Side-chain recognition between an antibody Fv and a DUF3039 protein

A glycine, the one amino acid without a side chain, lay between a methionine and a leucine in a loop of the target, a DUF3039 domain-containing protein from Saccharopolyspora. Variants of an antibody Fv were compared against this protein. All structures and outcomes came from computed models of the complex, and nothing was measured.

Target sequence: MDIDVVDGERQDVFWIVGMGLTQRHATTMRPGAVYAGQVVPALCGAQLKVPQPTPIGRDPRSKSITERCPDCAARIAEADYAETTWDF

Starting design: VH: QVQLVQSGAEVKKPGASVKVSCKASGYTFTDYYIHWVRQAPGQGLEWVGWIDPEDGVTFYAQKFRGRVTMTRDTSISTAYMELSRLRSDDTAVYYCARDLFQDVGPNSAFDPWGRGTLVTVSS VL: QAVLTQPPSVSGAPGQRVTISCTGSSSNINDFNYVHWYQQLPGTAPKLLIYEDNKRPSGVPDRFSGSKSGTSASLAITGLQAEDEADYYCQSPDNSLDGWVFGGGTQLTVL

Folding the sequences together gives this model.
């Protein structure tokens, strides 16, 4: 995936916990724009399976998982990303 | 009855590869992740990775990345783990185990386990 | 080397109570992660004994119980029986390693 940096318009990256993982990974794919169960790439190369959205009125289960993949973090440091934490 | 039946014991030389099979029965194979865990003789348990049989997505413990490949054949409800460039410290019983739930994060517990496959790596 | 620390062995007489500790760190045993326990009888595969800190699967008697506090977990066995002689392992996710870790195992002897 090619990442372009433009003055005042930074590429978004989303920190998510994919299905079956215990750590957050960063993806440029907006989770709300993909299907639950769809596989998206992390910046580190891991395959992330997008979880079902949390039902309204419940806290997302991923909210408690704060640790971040160091390889994804290193990739973010190499470019100018706008980081968002996205919970499921 | 939910069962995981594993292939028989293997003896390998250093540098070789081994492929262990795990045939599932008594449940819908594609509904649950399969984990692989190993146990060196007289030692504890070490998680190797998992595979989602539905789409073949895998995740490996850092220690094994680059040497392990997990696959499956849904037509025969069988998961596989292949470990390459074997060393003597890869000698262990290799277990497959079903994820108790298809949950994300801290819910993953393993039930049931296969009986294990002894892999011996010696010169 | 095991990430979670368990005593290498414990012992008790029939009918007594024993406990097995499992000590980790905030990256594994914490308020948000669940601890699971497995029993491994000699020469057999592990069997799920306790899940999600303190829940018993069907078929596990209520004399087995689990608890978690801070960065530690504990398995308690009351009314100890000869068939409880086995190795016991705790398990937790580890958020720094992005995976699952086990304790080193505890050998329970019934005297």
């Amino acid at each position: 995936m090619d990442i372009d940096v433009v003055d005042g318009e930074r590429q978004d990256v989303f920190w998510i916990v994919g299905m079956g993982l215990t750590q957050r990974h960063a993806t440029t794919m907006r989770p709300g724009a993909v299907y639950a169960g769809q596989v998206v790439p992390a910046l580190c190369g891991a395959q992330l399976k997008v979880p079902q959205p949390t039902p309204i009125g419940r806290d997302p289960r991923s909210k408690s998982i704060t640790e971040r993949c160091p390889d994804c973090a290193a990739r973010i440091a190499e470019a100018d990303y706008a980081e968002t934490t996205w919970d499921f | 009855q939910v069962q995981l039946v594993q292939s028989g014991a293997e003896v390998k030389k250093p540098g070789a590869s081994v492929k262990v099979s795990c045939k599932a029965s008594g449940y819908t194979f594609t509904d649950y992740y399969i984990h692989w865990v190993r146990q060196a003789p007289g030692q504890g348990l070490e998680w190797v990775g998992w595979i989602d049989p539905e789409d073949g997505v895998t995740f490996y413990a850092q220690k094994f990345r680059g040497r392990v490949t997990m696959t499956r054949d849904t037509s025969i409800s069988t998961a596989y783990m292949e470990l390459s460039r074997l060393r003597s410290d890869d000698t262990a019983v290799y277990y497959c185990a079903r994820d108790l739930f298809q949950d994300v994060g801290p819910n993953s517990a393993f039930d049931p386990w296969g009986r294990g496959t002894l892999v011996t790596v010696s010169s | 080397q095991a990430v979670l620390t368990q005593p290498p062995s414990v012992s008790g007489a029939p009918g007594q109570r024993v406990t097995i500790s499992c000590t980790g760190s905030s990256s594994n045993i914490n308020d948000f992660n669940y601890v699971h326990w497995y029993q491994q009888l000699p020469g057999t595969a592990p069997k799920l004994l306790i899940y999600e800190d303190n829940k018993r699967p069907s078929g596990v008697p209520d004399r087995f119980s689990g608890s978690k506090s801070g960065t530690s977990a504990s398995l308690a066995i009351t009314g100890l029986q000869a068939e409880d002689e086995a190795d016991y392992y705790c398990q937790s996710p580890d958020n720094s390693l992005d995976g699952w870790v086990f304790g080193g195992g505890t050998q329970l002897t019934v005297l």

The prefixes H: and L: mark the antibody's heavy and light chains, and unprefixed residues belong to the target. Numbering runs sequentially along each chain rather than by an antibody convention. Each mutation was made in the parent, the best design at that point.

Trial 1. H:D52K, in CDR-H2, ranked worse than the starting design. The mutation reversed a charge, but neither version could be placed reliably on the target, so no contact explained the difference.

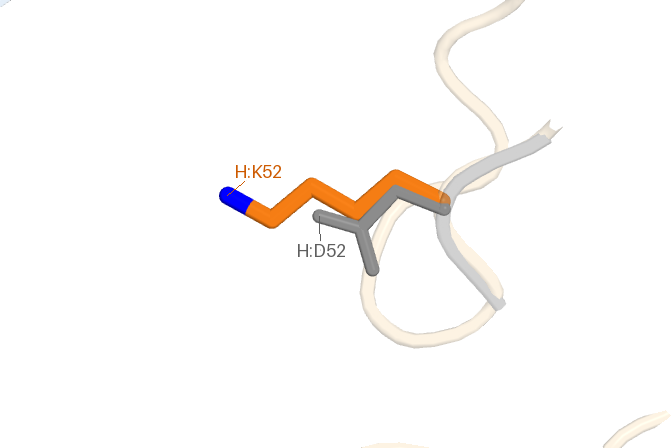
H:D52K is shown with the old binder laid onto the new pose, the old side chain gray and the new orange; target residues, blue in other close-ups, are too distant to appear. Only one of the repeated predictions is pictured each time, with dashes for its possible hydrogen bonds; the description keeps to bonds found in a majority of the models.

Trial 2. H:V57M, in the same loop, left the ranking essentially unchanged. The binding geometry remained uncertain with the longer hydrophobic side chain, and valine was kept.

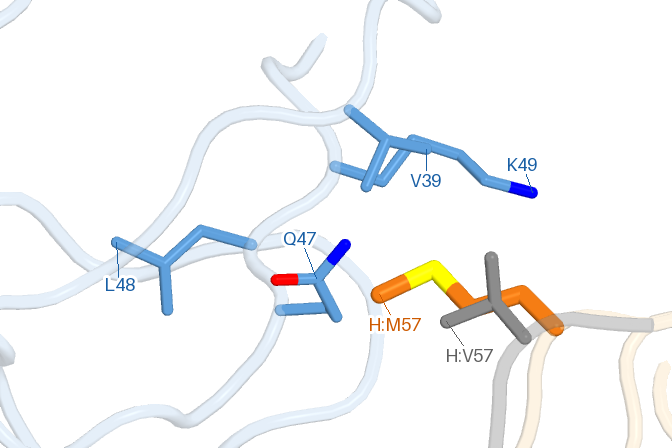
H:V57M is shown with Val39, Gln47, Leu48 and Lys49.

Trial 3. H:P106D, in CDR-H3, made the design more likely to bind, by the model, and was carried forward. A well-defined complex now appeared, with H:Asp106 resting against Gly20. Replacing proline both freed the backbone and added a negative charge, and either could have helped.

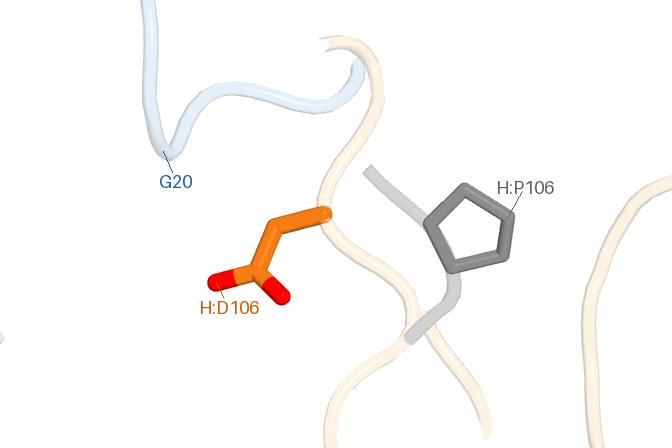
H:P106D is shown beside Gly20, with the old binder laid onto the new pose.

Trial 4. With L:S96M, in CDR-L3, predicted affinity stayed level, and the parent was retained. Serine had hydrogen-bonded to Glu67, whereas methionine packed against it. Both made a backbone hydrogen bond to Gln23, which may explain the tolerance.

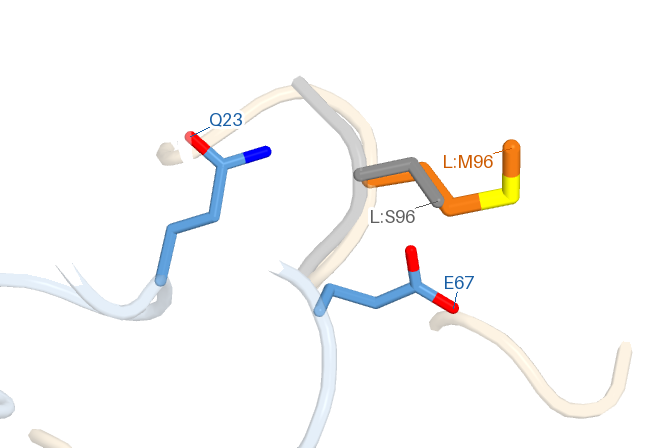
L:S96M is shown with Gln23 and Glu67.

Trial 5. L:G99L, also in CDR-L3, lowered predicted affinity. Its backbone hydrogen bond to Thr22 survived, and L:Trp100 gained packing against Gly20, so the contacts did not account for the decline. The loop may have preferred the conformational freedom of glycine.

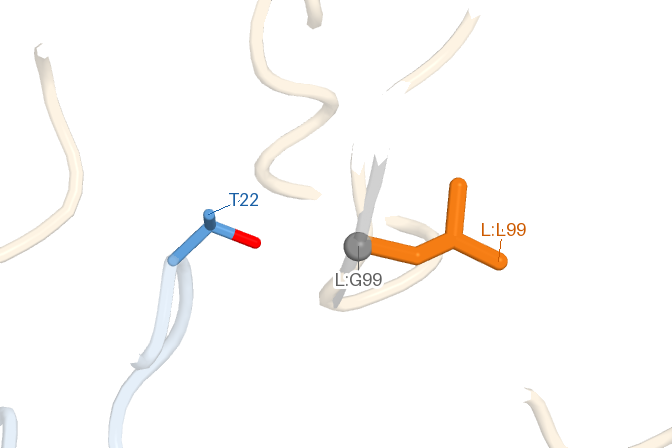
L:G99L is shown beside Thr22.

Trial 6. L:W100Y, at the next position, ranked worse. Tryptophan had only grazed Gly20, while tyrosine hydrogen-bonded to its backbone and lay against Thr22. The backbone of L:Phe32 also gained a bond to Arg61. However, the main-chain hydrogen bond between H:Gly105 and Leu21 disappeared, a loss that perhaps outweighed these gains.

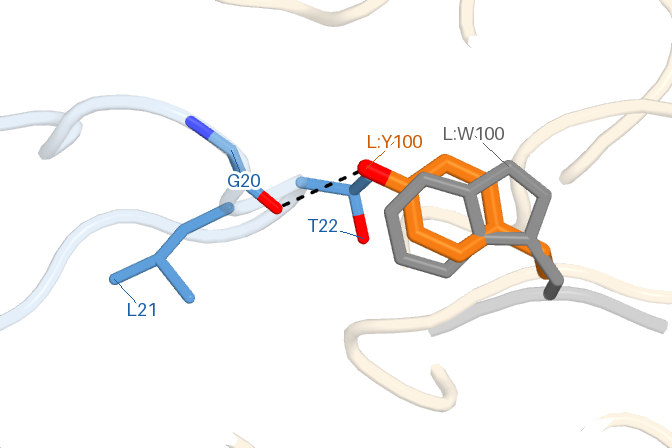
L:W100Y is shown with Gly20, Leu21 and Thr22.

Trial 7. H:G105I, in CDR-H3, gave far higher predicted affinity, and this variant became the parent. Glycine's main-chain bond to Leu21 gave way to isoleucine packing against Val17, Arg61 and Ser62. Its neighbor H:Val104 left Val17, Pro51 and Ser62 and formed a main-chain bond with Gly20. H:Asp106 gained a salt bridge to Arg61, and H:Val57 met Lys49. The branched side chain apparently took over a partly hydrophobic patch and reseated the loop.

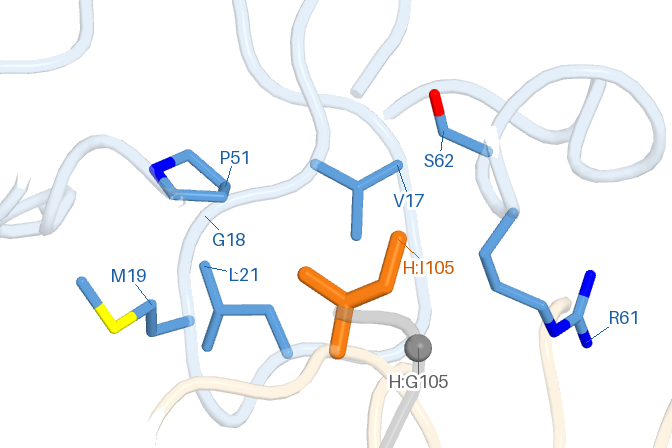
H:G105I is shown among target residues including Val17, Leu21, Pro51, Arg61 and Ser62.

Trial 8. H:S108H, further along CDR-H3, ranked far worse. Serine had made no persistent target contact, and histidine merely brushed Gly20. Yet the main-chain bonds from H:Val104 to Gly20 and H:Asp106 to Leu21 were lost, as was the aspartate's packing against Ile65. The bulky ring probably displaced the loop.

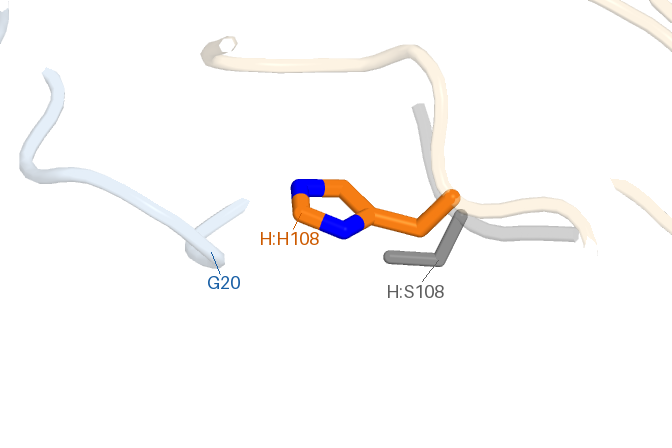
H:S108H is shown beside Gly20.

Trial 9. H:V104T made no appreciable difference to predicted affinity and was not adopted. Threonine, similar in shape to valine, preserved the main-chain bond with Gly20, suggesting that this position worked chiefly through its backbone. Elsewhere, H:Val57 gained contact with Gln47, and L:Asn33 lost a hydrogen bond to Arg61.

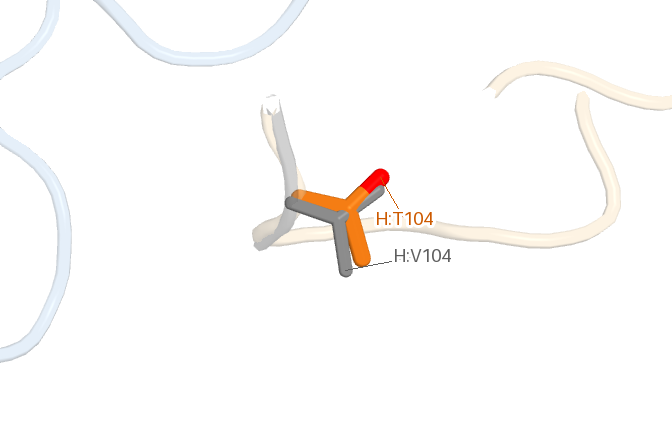
H:V104T is shown with no target residue near enough to draw.

Trial 10. After L:P93K, in CDR-L3, the design was far less likely to bind, by the model. Proline had rested against Thr22, but with lysine no dependable arrangement of the complex emerged. A long, charged side chain presumably fitted poorly where a compact ring had shaped the loop.

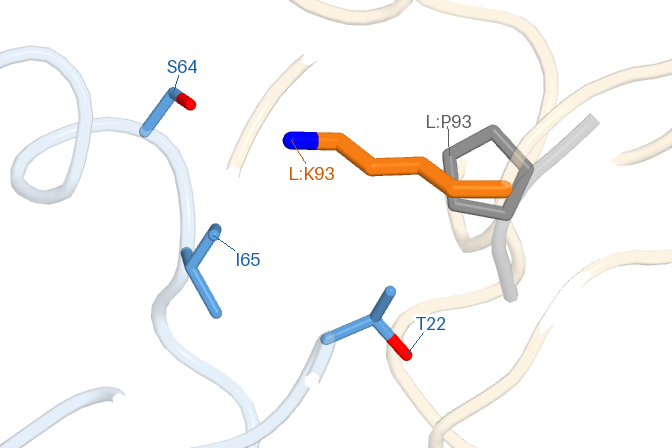
L:P93K is shown with Thr22, Ser64 and Ile65.

Trial 11. H:D106Y lowered predicted affinity. Aspartate had combined a salt bridge to Arg61, a main-chain bond with Leu21, and packing against Thr22 and Ile65. Tyrosine offered only packing, against Arg61, Ser62 and Ile65. H:Ile105 also lost contact with Ser62, and L:Asn33 its bond to Arg61. Aromatic bulk seemed a poor substitute for a small, complementary charge.

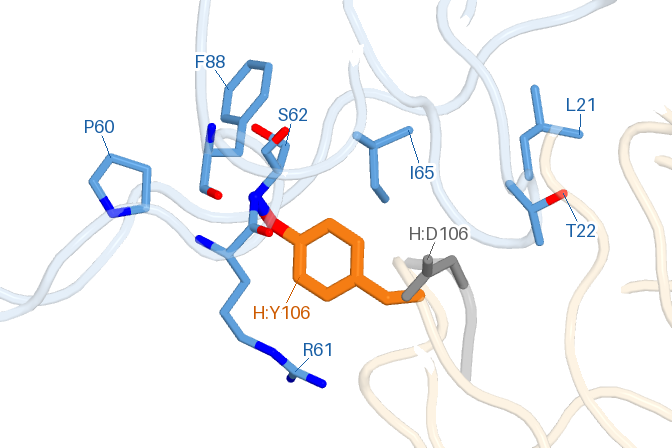
H:D106Y is shown among target residues including Leu21, Thr22, Arg61, Ser62 and Ile65.

Trial 12. H:Y33F, in CDR-H1, ranked better and was incorporated into the parent. Tyrosine had made glancing contacts with Met19, Gly20 and Lys49. Phenylalanine settled against Met19, while H:Asp52 gained packing against Lys49. Removing the hydroxyl plausibly let the ring sit more snugly on the nonpolar methionine.

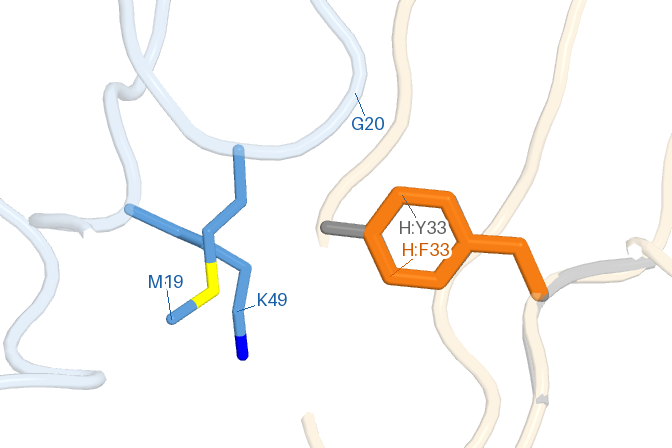
H:Y33F is shown with Met19, Gly20 and Lys49.

Trial 13. With H:I105M, predicted affinity fell sharply. Isoleucine in this parent contacted Val17, Pro51, Arg61 and Ser62. Methionine kept only Val17 and Pro51, and H:Asp106 lost its main-chain bond with Leu21. Hydrophobicity alone appeared insufficient, and the stiffer, branched isoleucine may have braced the loop.

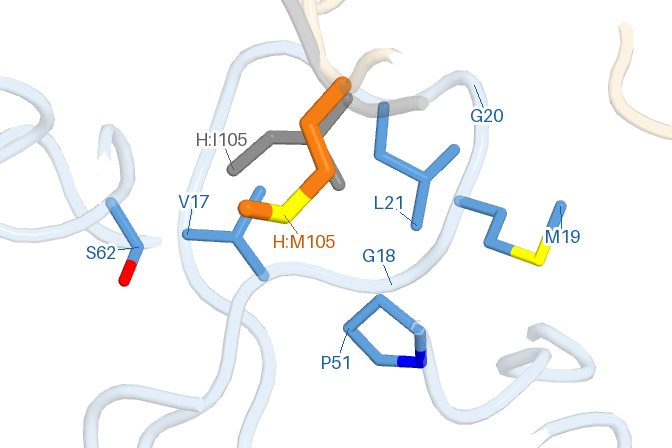
H:I105M is shown among target residues including Val17, Leu21, Pro51 and Ser62.

Trial 14. H:W50N, in CDR-H2, ranked far worse. Asparagine reproduced tryptophan's hydrogen bond to the Gly20 backbone but not its packing there. H:Val57 also lost contact with Lys49, although H:Glu54 gained a salt bridge to it. Glycine leaves its backbone accessible to a broad ring, and that cover probably mattered.

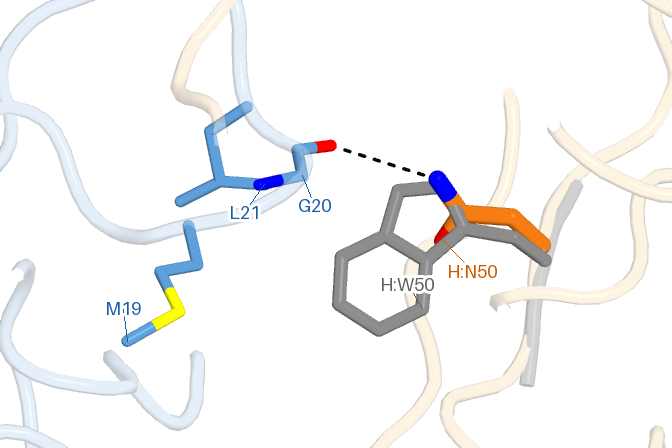
H:W50N is shown with Met19, Gly20 and Leu21.

Trial 15. H:D52R left the design much less likely to bind, by the model. Aspartate had packed against Lys49 and formed a salt bridge with it, whereas the arginine variant could not be placed with confidence. Repulsion between like charges was a likely cause, consistent with the lysine result in trial 1.

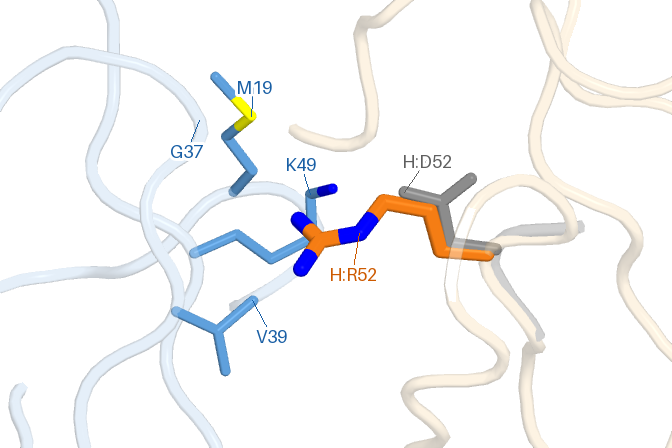
H:D52R is shown with Met19, Gly37, Val39 and Lys49, the variant laid onto the parent's pose.

Trial 16. L:N95P, in CDR-L3, gave much lower predicted affinity. Proline retained the backbone bond to Gln23 and the packing against Glu67, but lacked asparagine's hydrogen bond to the Thr22 backbone. L:Ser96 lost its bond to Gln23, while L:Asp98 gained contact with Leu21. The missing amide and a constrained backbone may both have disturbed this polar network.

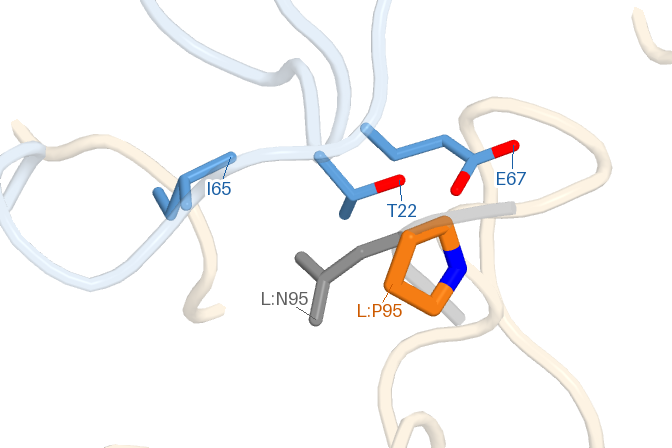
L:N95P is shown with Thr22, Ile65 and Glu67.

Trial 17. L:Y34E, in CDR-L1, ranked about level with the parent and was not kept. Tyrosine had no lasting target contact, and glutamate only skimmed Arg61. An opposite charge nearby seemed to add little without a salt bridge.

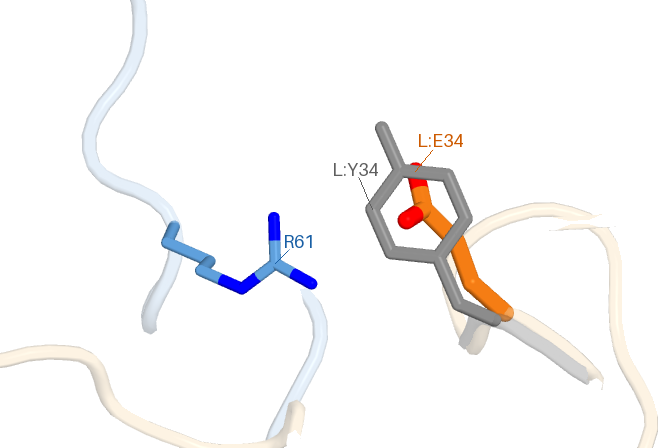
L:Y34E is shown beside Arg61.

Trial 18. L:N33Y, in the same loop, ranked far worse. Asparagine had lightly touched Arg61, whereas tyrosine lay against Ile65. Hydrogen bonds from H:Val104 to Gly20, H:Asp106 to Leu21 and L:Asn95 to Thr22 all vanished, suggesting that the larger ring pushed both chains out of position.

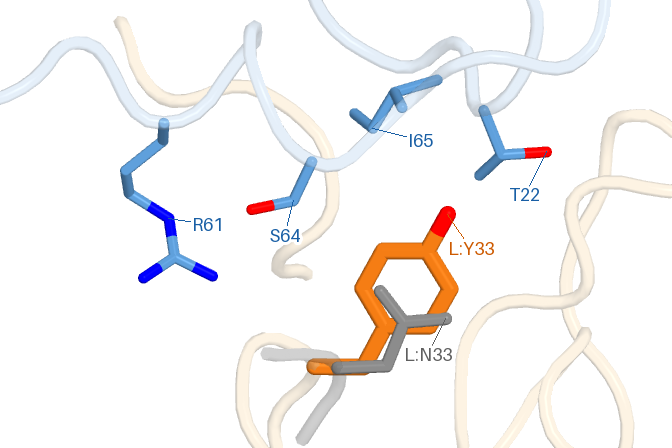
L:N33Y is shown with Thr22, Arg61, Ser64 and Ile65.

The best design overall was H:Y33F+H:G105I+H:P106D, from trial 12. It ranked far better than the start, and its interface was predicted with confidence.

Final design: VH: QVQLVQSGAEVKKPGASVKVSCKASGYTFTDYFIHWVRQAPGQGLEWVGWIDPEDGVTFYAQKFRGRVTMTRDTSISTAYMELSRLRSDDTAVYYCARDLFQDVIDNSAFDPWGRGTLVTVSS VL: QAVLTQPPSVSGAPGQRVTISCTGSSSNINDFNYVHWYQQLPGTAPKLLIYEDNKRPSGVPDRFSGSKSGTSASLAITGLQAEDEADYYCQSPDNSLDGWVFGGGTQLTVL

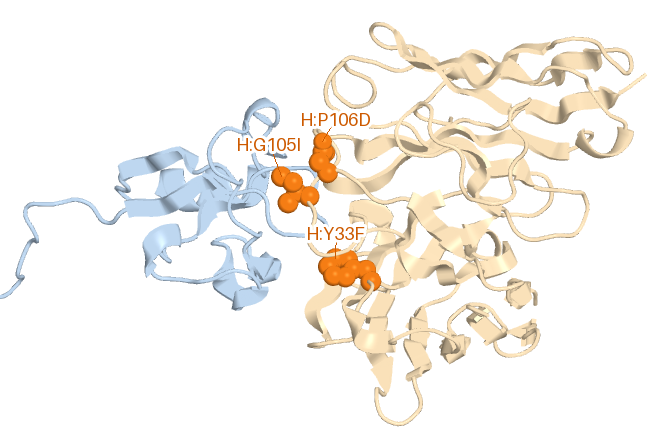
The whole final complex is shown with the target pale blue, the binder pale orange and the side chains of H:Y33F+H:G105I+H:P106D as orange spheres.

The predictions favored a binder that gripped the target loop from Met19 to Gln23, largely by its backbone. Aromatic rings suited one end, with H:Phe33 on Met19 and H:Trp50 over Gly20, while H:Val104 and H:Asp106 paired with the main chain of Gly20 and Leu21. Around Thr22 and Gln23, the models preferred the compact L:Pro93, the amide of L:Asn95, the flexible L:Gly99 and the indole of L:Trp100. Beside the loop, they favored the branched, hydrophobic H:Ile105 against Val17 and Pro51, and short acidic side chains opposite the basic residues, H:Asp52 for Lys49 and H:Asp106 for Arg61.

The predictions disfavored positive charge facing Lys49, loss of the ring over Gly20, proline in place of L:Asn95 or H:Asp106, and bulky rings in place of H:Asp106, H:Ser108 or L:Asn33. Added side-chain contact generally did not compensate for a net loss of hydrogen bonds to the backbone of the target loop.